Engineer: The target is a DUF1433 domain-containing protein: MKESEKQALFQEAEAKAVKYFKDKYEMNVVITSKELLPEMALDSIAMEGHVVDQEDQEFTISYDYNDKKIKNFGMSPAIKAAIIEKGHDPFAK

The starting minibinder is: SIEDLIKVQMKRFFGADEVKIKLLEKDEKAGIEIFLVQDENGNLYIAKVIILGDKIYIIITDLANGPEAPIVVLPRN

Where do they meet?

Analyst: Mainly along the target's strands around Thr60 and Asn72 to Met75, and its loop from Leu37 to Ala41. Both the structures and the binding verdicts here are computed, not measured. Swaps are always in the binder, and each mutant is compared with the reference, the best design so far.

Engineer: Leu52, in the third strand, rests on target Pro38. Does Leu52Met bind more or less avidly?

Analyst: About equally, by prediction, so the reference stays. Methionine also reaches target Met40, to no evident benefit.

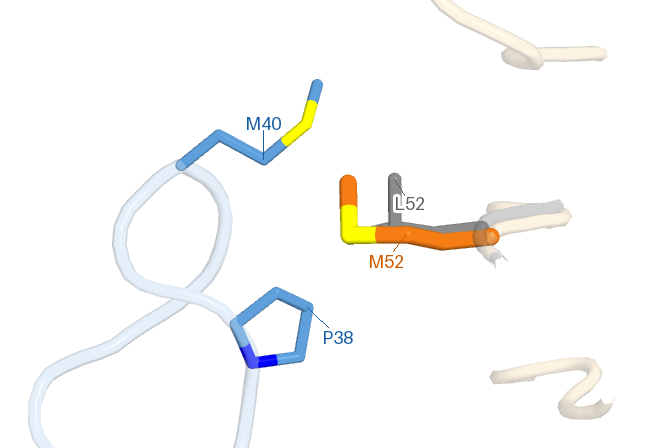
Leu52Met near Pro38 and Met40, with the old side chain gray, the new one orange and target residues blue. The close-ups each come from a single predicted structure, whose polar contacts are dashed; the discussion ignores those that don't recur across predictions.

Engineer: Loop residue Glu68 touches target Phe73, hydrogen-bonds to Met75's backbone and forms a salt bridge with Lys80. Is Glu68Arg beneficial?

Analyst: Yes, predicted binding improves, and this becomes the reference. Arginine lies against target Phe91, while binder Pro67 gains a backbone hydrogen bond with Phe73. These gains may outweigh placing a positive charge near Lys80.

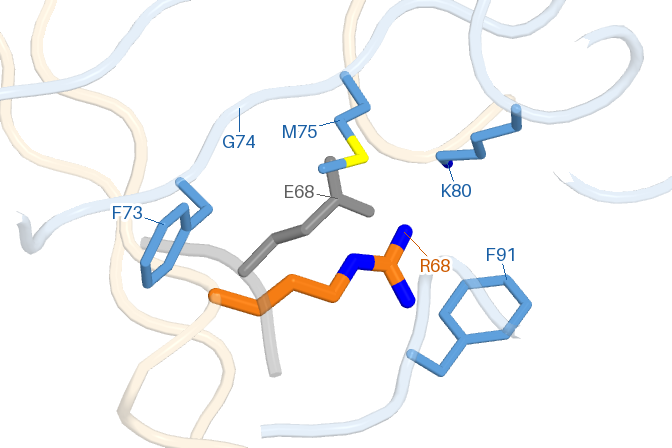
Glu68Arg with target Phe73, Met75, Lys80 and Phe91.

Engineer: In the fifth strand, Ile71 contacts target Leu37, Ala46 and Asn72, and Val73 contacts Glu35. Should Ile71Trp with Val73His go into affinity maturation?

Analyst: No, predicted binding collapses. The mutant has no reliable placement, so its contacts can't be read. Bulky rings may crowd this strand, but neither swap is isolated.

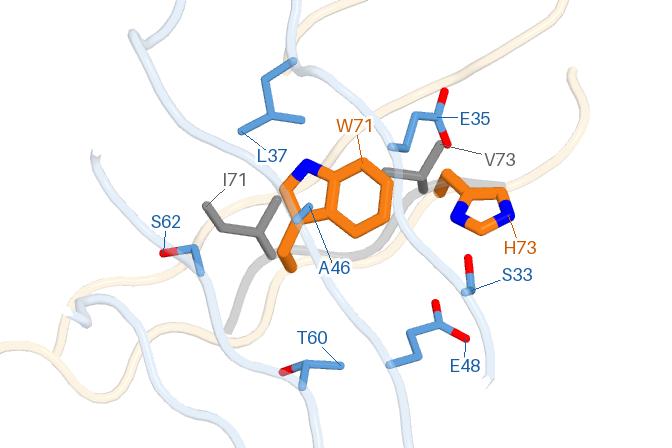
Ile71Trp and Val73His near target Glu35, Leu37 and Ala46.

Engineer: Phe14, in the first helix, grazes target Lys80. Does Phe14Trp, with Ile71Met at that Leu37 patch, strengthen or weaken the complex?

Analyst: It weakens the modelled complex. Tryptophan still only grazes Lys80, methionine misses Ala46, and binder Pro67 loses its backbone bond. Branched isoleucine may fit better, though either swap could be responsible.

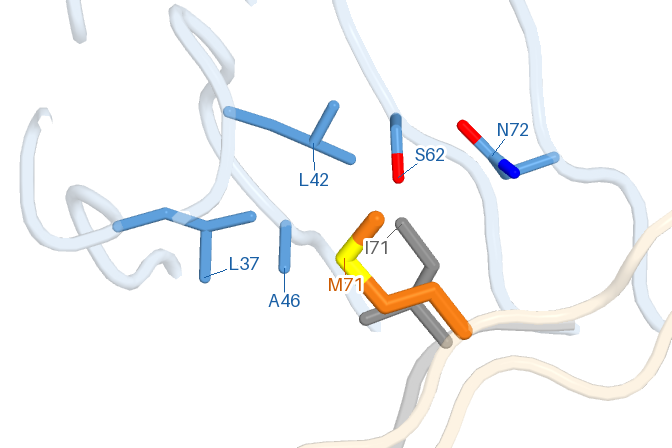
Ile71Met with target Leu37, Ala46 and Asn72.

Engineer: Helix residue Arg12 forms salt bridges with target Glu48 and Glu58; strand residue Lys48 brushes target Met40. If I introduce Arg12Trp and Lys48Tyr, does binding go down?

Analyst: Yes, predicted binding drops sharply. Tryptophan finds no stable partner, tyrosine meets target Leu42, and the binder shifts, dislodging its Phe13. Losing the charge pairing is a plausible cause, but tyrosine may contribute.

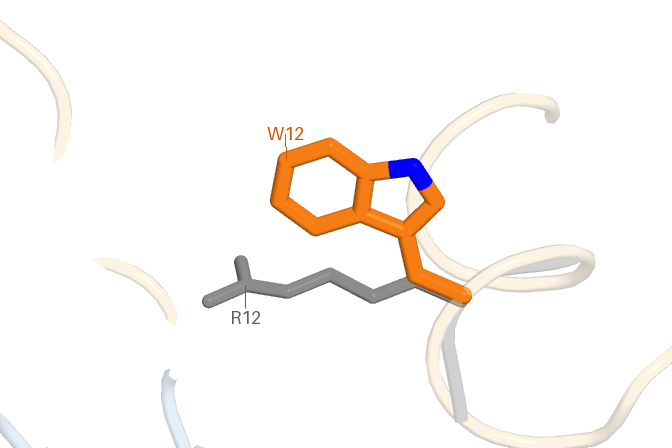
Arg12Trp, with the old binder overlaid on the new pose.

Engineer: Helix residue Phe13 lies on target Thr60, Gly74 and Met75, with a backbone bond to Lys80. Pro70, in the fifth strand, lies on Phe73 and Gly74. Should I prioritize Phe13Glu with Pro70Val?

Analyst: No, expected binding falls. Glutamate has no lasting contact, valine skims target Asn72 and Phe73, and the binder moves, breaking its Arg12 salt bridges. A charge may be unwelcome where the ring sat, though two things change at once.

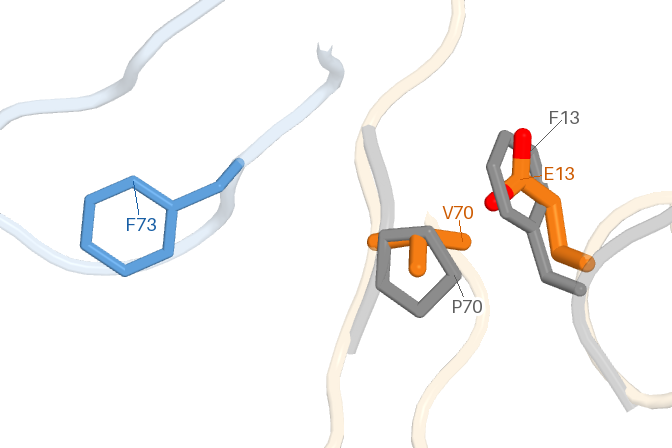
Phe13Glu and Pro70Val near target Phe73, with the old binder overlaid on the new pose.

Engineer: Does Pro70Ala, at that spot beside target Phe73 and Gly74, bind more or less avidly?

Analyst: Much more avidly, by prediction, making it the reference. Alanine only brushes target Thr60 and Gly74, but binder Phe13 resettles onto Glu58, Phe59 and Thr60, and binder Ala69 onto Asn72. Removing proline's ring frees a backbone NH and some space, probably letting the strands pair more closely.

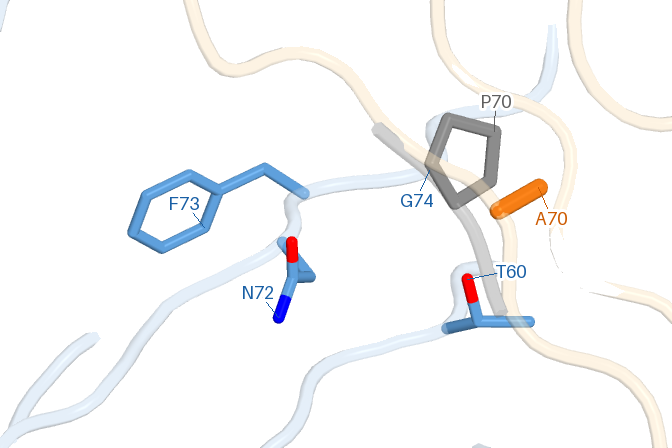
Pro70Ala with target Thr60, Asn72, Phe73 and Gly74.

Engineer: In the binder's loops, Ala30 skims target Met40, and Pro67 now skims Asn72 and Phe73. Are Ala30Lys and Pro67Gln together beneficial?

Analyst: Yes, modelled binding improves, and both join the reference. Lysine remains peripheral, while glutamine makes a backbone hydrogen bond with target Phe73. A more flexible loop might favor that bond, but the credit can't be divided.

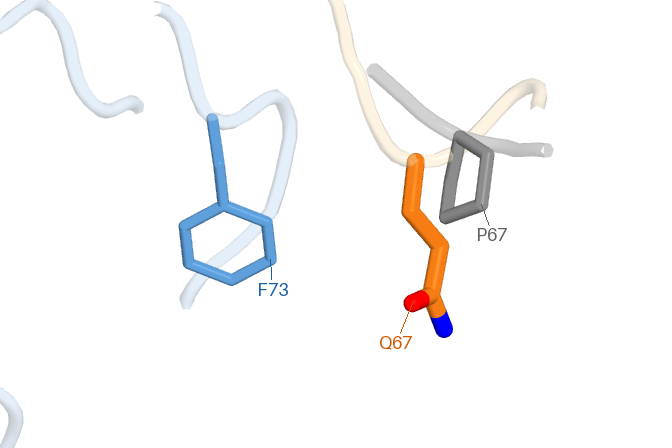
Pro67Gln beside target Phe73.

Engineer: Ala69, in the fifth strand, touches target Asn72 and pairs its backbone with Phe73 and Gly74. Should Ala69Leu go into maturation?

Analyst: No, it severely undermines predicted binding. Leucine keeps the Asn72 contact but loses both backbone bonds, and binder Ile71 loses its own to target Thr60. The extra bulk probably pries the strands apart.

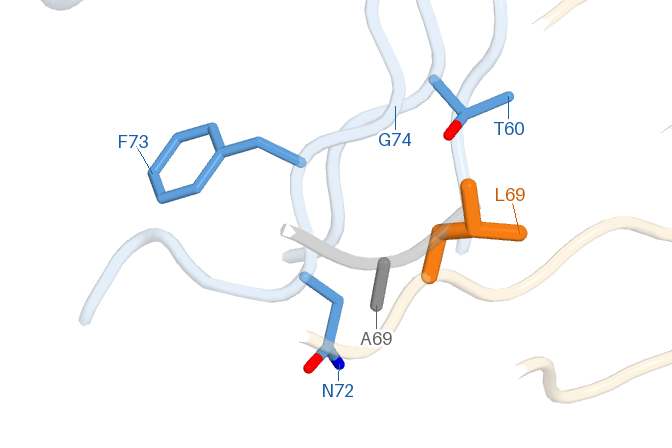
Ala69Leu with target Thr60, Asn72, Phe73 and Gly74.

Engineer: Phe13 now covers target Glu58, Phe59 and Thr60. Does Phe13Asn strengthen or weaken the complex?

Analyst: It greatly weakens it in the model. Asparagine touches target Gly74 and hydrogen-bonds to Thr60 and the Met75 backbone, but binder Ala69 and Ile71 each lose a backbone bond. Polar contacts apparently can't replace the ring's broad nonpolar surface.

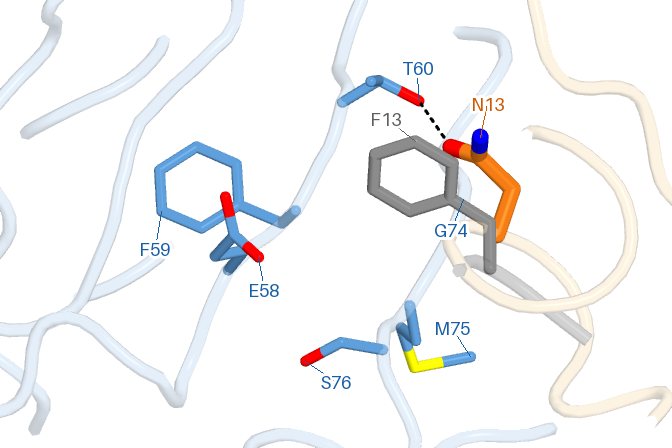
Phe13Asn with target Glu58 to Thr60 and Gly74 to Ser76.

Engineer: Arg68 leans on target Phe91. If I combine Arg68Glu with Phe13Val at that Thr60 patch, does binding go down?

Analyst: Yes, steeply, in the prediction. Valine leaves the patch for target Gly74 and Met75, glutamate holds nothing consistently, and binder Gln67 loses its backbone bond. Valine may be too small, but reversing the earlier arginine gain could also matter.

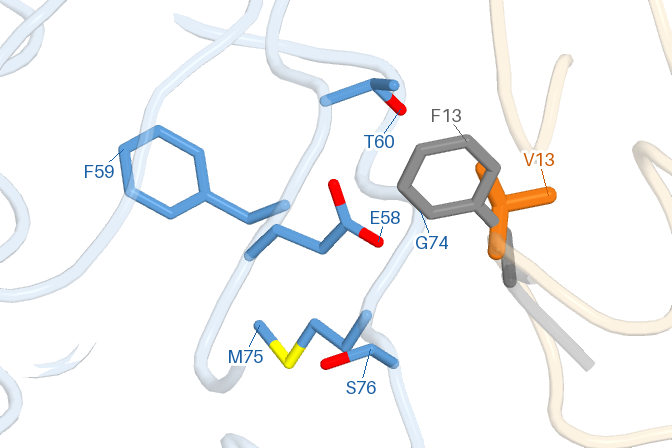
Phe13Val with target Glu58 to Thr60 and Gly74 to Ser76.

Engineer: Leu52 rests on target Pro38, and Ala70 brushes Thr60 and Gly74. Should I prioritize Leu52Tyr with Ala70Ile?

Analyst: No, expected binding falls a long way. Tyrosine adds target Met40 and isoleucine presses on Gly74, yet binder Phe13 loses Glu58 and binder Gln67 loses its backbone bond. I suspect crowding at position 70, though tyrosine isn't cleared.

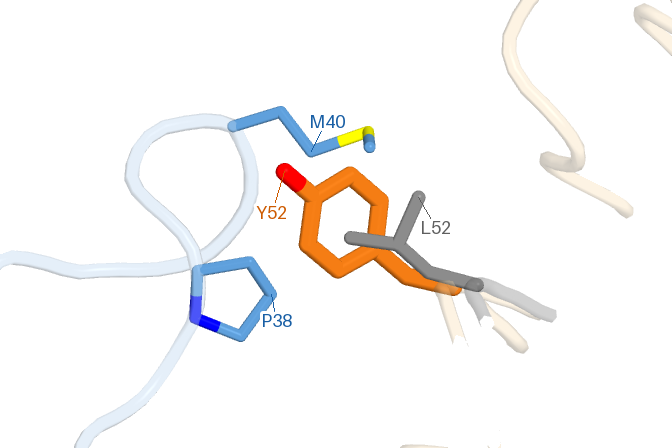
Leu52Tyr with target Pro38 and Met40.

Engineer: Gln67 bonds to target Phe73's backbone, and Arg68 meets Phe91. Does Gln67Pro with Arg68Glu bind more or less avidly?

Analyst: Far less avidly, by prediction. Proline and glutamate only graze the target around Asn72, and binder Ala69 loses its bond to Gly74. The original loop residues seem to support strand pairing less well.

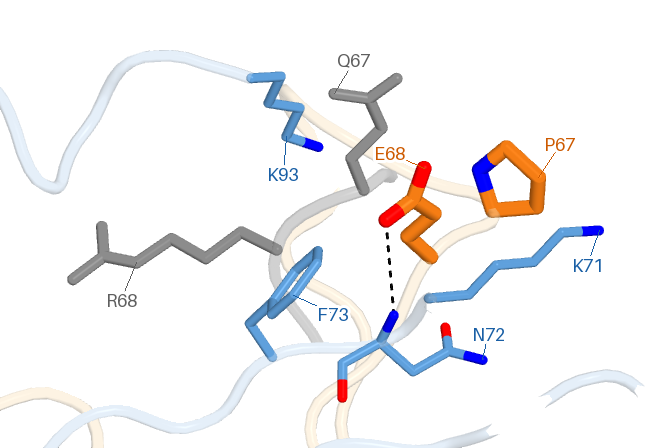
Arg68Glu and Gln67Pro near target Asn72 and Phe73, with the old binder overlaid on the new pose.

Engineer: Tyr57, in the fourth strand, lies against target Leu37 and Pro38. Is Tyr57Leu beneficial?

Analyst: No, it is predicted to be highly detrimental. Leucine keeps both partners, although binder Lys48 loses a hydrogen bond to target Met40's backbone. The contacts hardly explain so large a loss; a flat ring may cover this loop better.

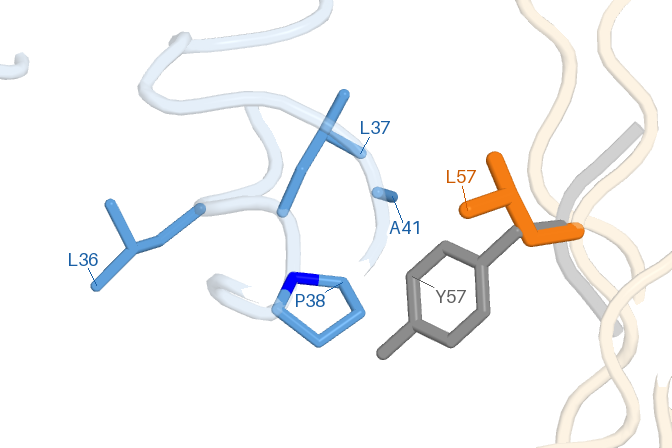
Tyr57Leu with target Leu37, Pro38 and Ala41.

Engineer: With Arg68 on target Phe91 and Ala70 near Thr60 and Gly74, should Arg68Glu plus Ala70Pro go into maturation?

Analyst: No, modelled binding suffers badly. Glutamate hydrogen-bonds to target Asn72 and proline returns to Phe73 and Gly74, while binder Gln67 loses its backbone bond and binder Phe13 loses Glu58. This undoes two individually favorable swaps, so both probably contribute.

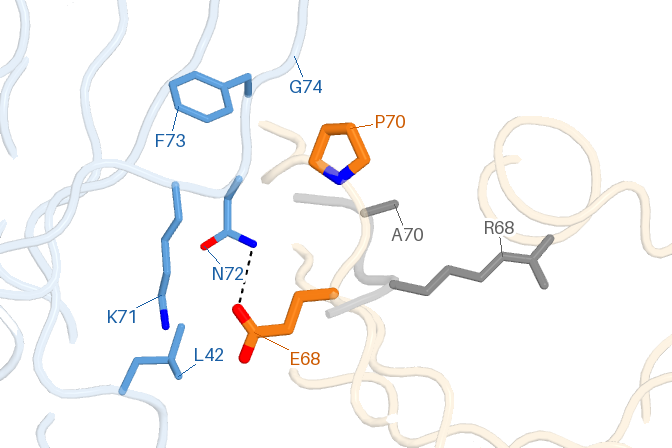
Arg68Glu and Ala70Pro near target Asn72, Phe73 and Gly74, with the old binder overlaid on the new pose.

Engineer: Phe14 now just brushes target Met75. Does Phe14Ala strengthen or weaken the complex?

Analyst: It weakens the predicted complex. Alanine has no persistent contact, and binder Arg68 gains a hydrogen bond to target Pro90's backbone. The contacts say little about why; perhaps the ring braces the binder's helix.

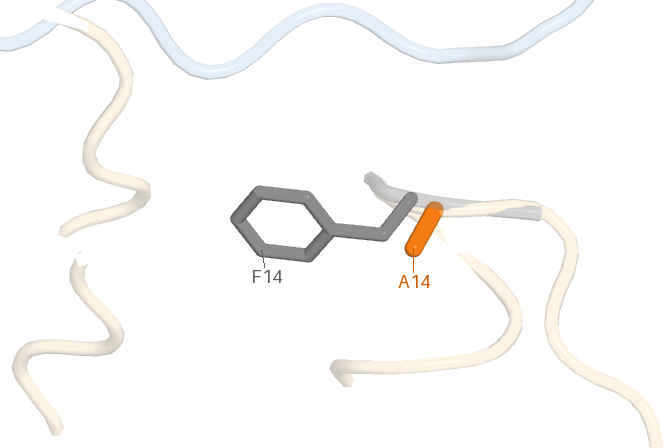
Close-up of Phe14Ala.

Engineer: Which design comes out best?

Analyst: The one carrying Ala30Lys, Pro67Gln, Glu68Arg and Pro70Ala. It is predicted to bind far better than the start, with a confidently modelled interface.

Its sequence is: SIEDLIKVQMKRFFGADEVKIKLLEKDEKKGIEIFLVQDENGNLYIAKVIILGDKIYIIITDLANGQRAAIVVLPRN

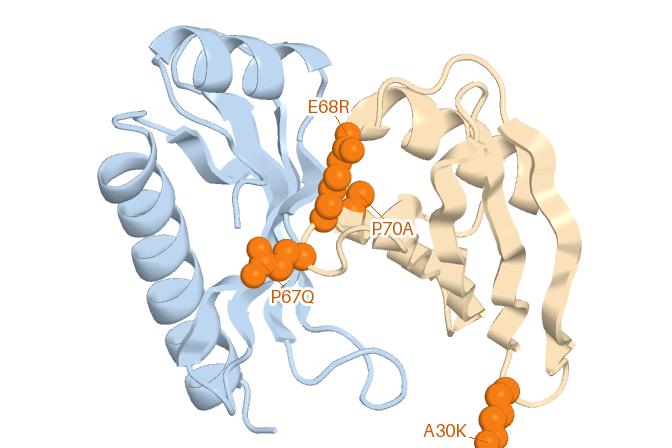
The final complex, with the target pale blue, the binder pale orange and changed side chains as orange spheres.

Engineer: What does this target want from a binder?

Analyst: The predictions favor close backbone pairing with target Phe73 and Gly74, with small residues at binder positions 69 and 70. Just before them, they favor Arg68 against target Phe91, and Gln67, whose gain came alongside Lys30.

They also favor aromatic rings at binder Phe13, over target Glu58 to Thr60, and Tyr57, over Leu37 and Pro38, with Phe14 retained. On evidence from paired swaps only, keep Arg12 facing the target's glutamates and Ile71 against its Leu37 and Ala46. Binder position 52 accepts leucine or methionine.

The things to avoid are bulk at 69, proline and probably large side chains at 70, glutamate at 68, and small or polar replacements at 13. Extra contacts tend not to pay when they cost the strand pairing.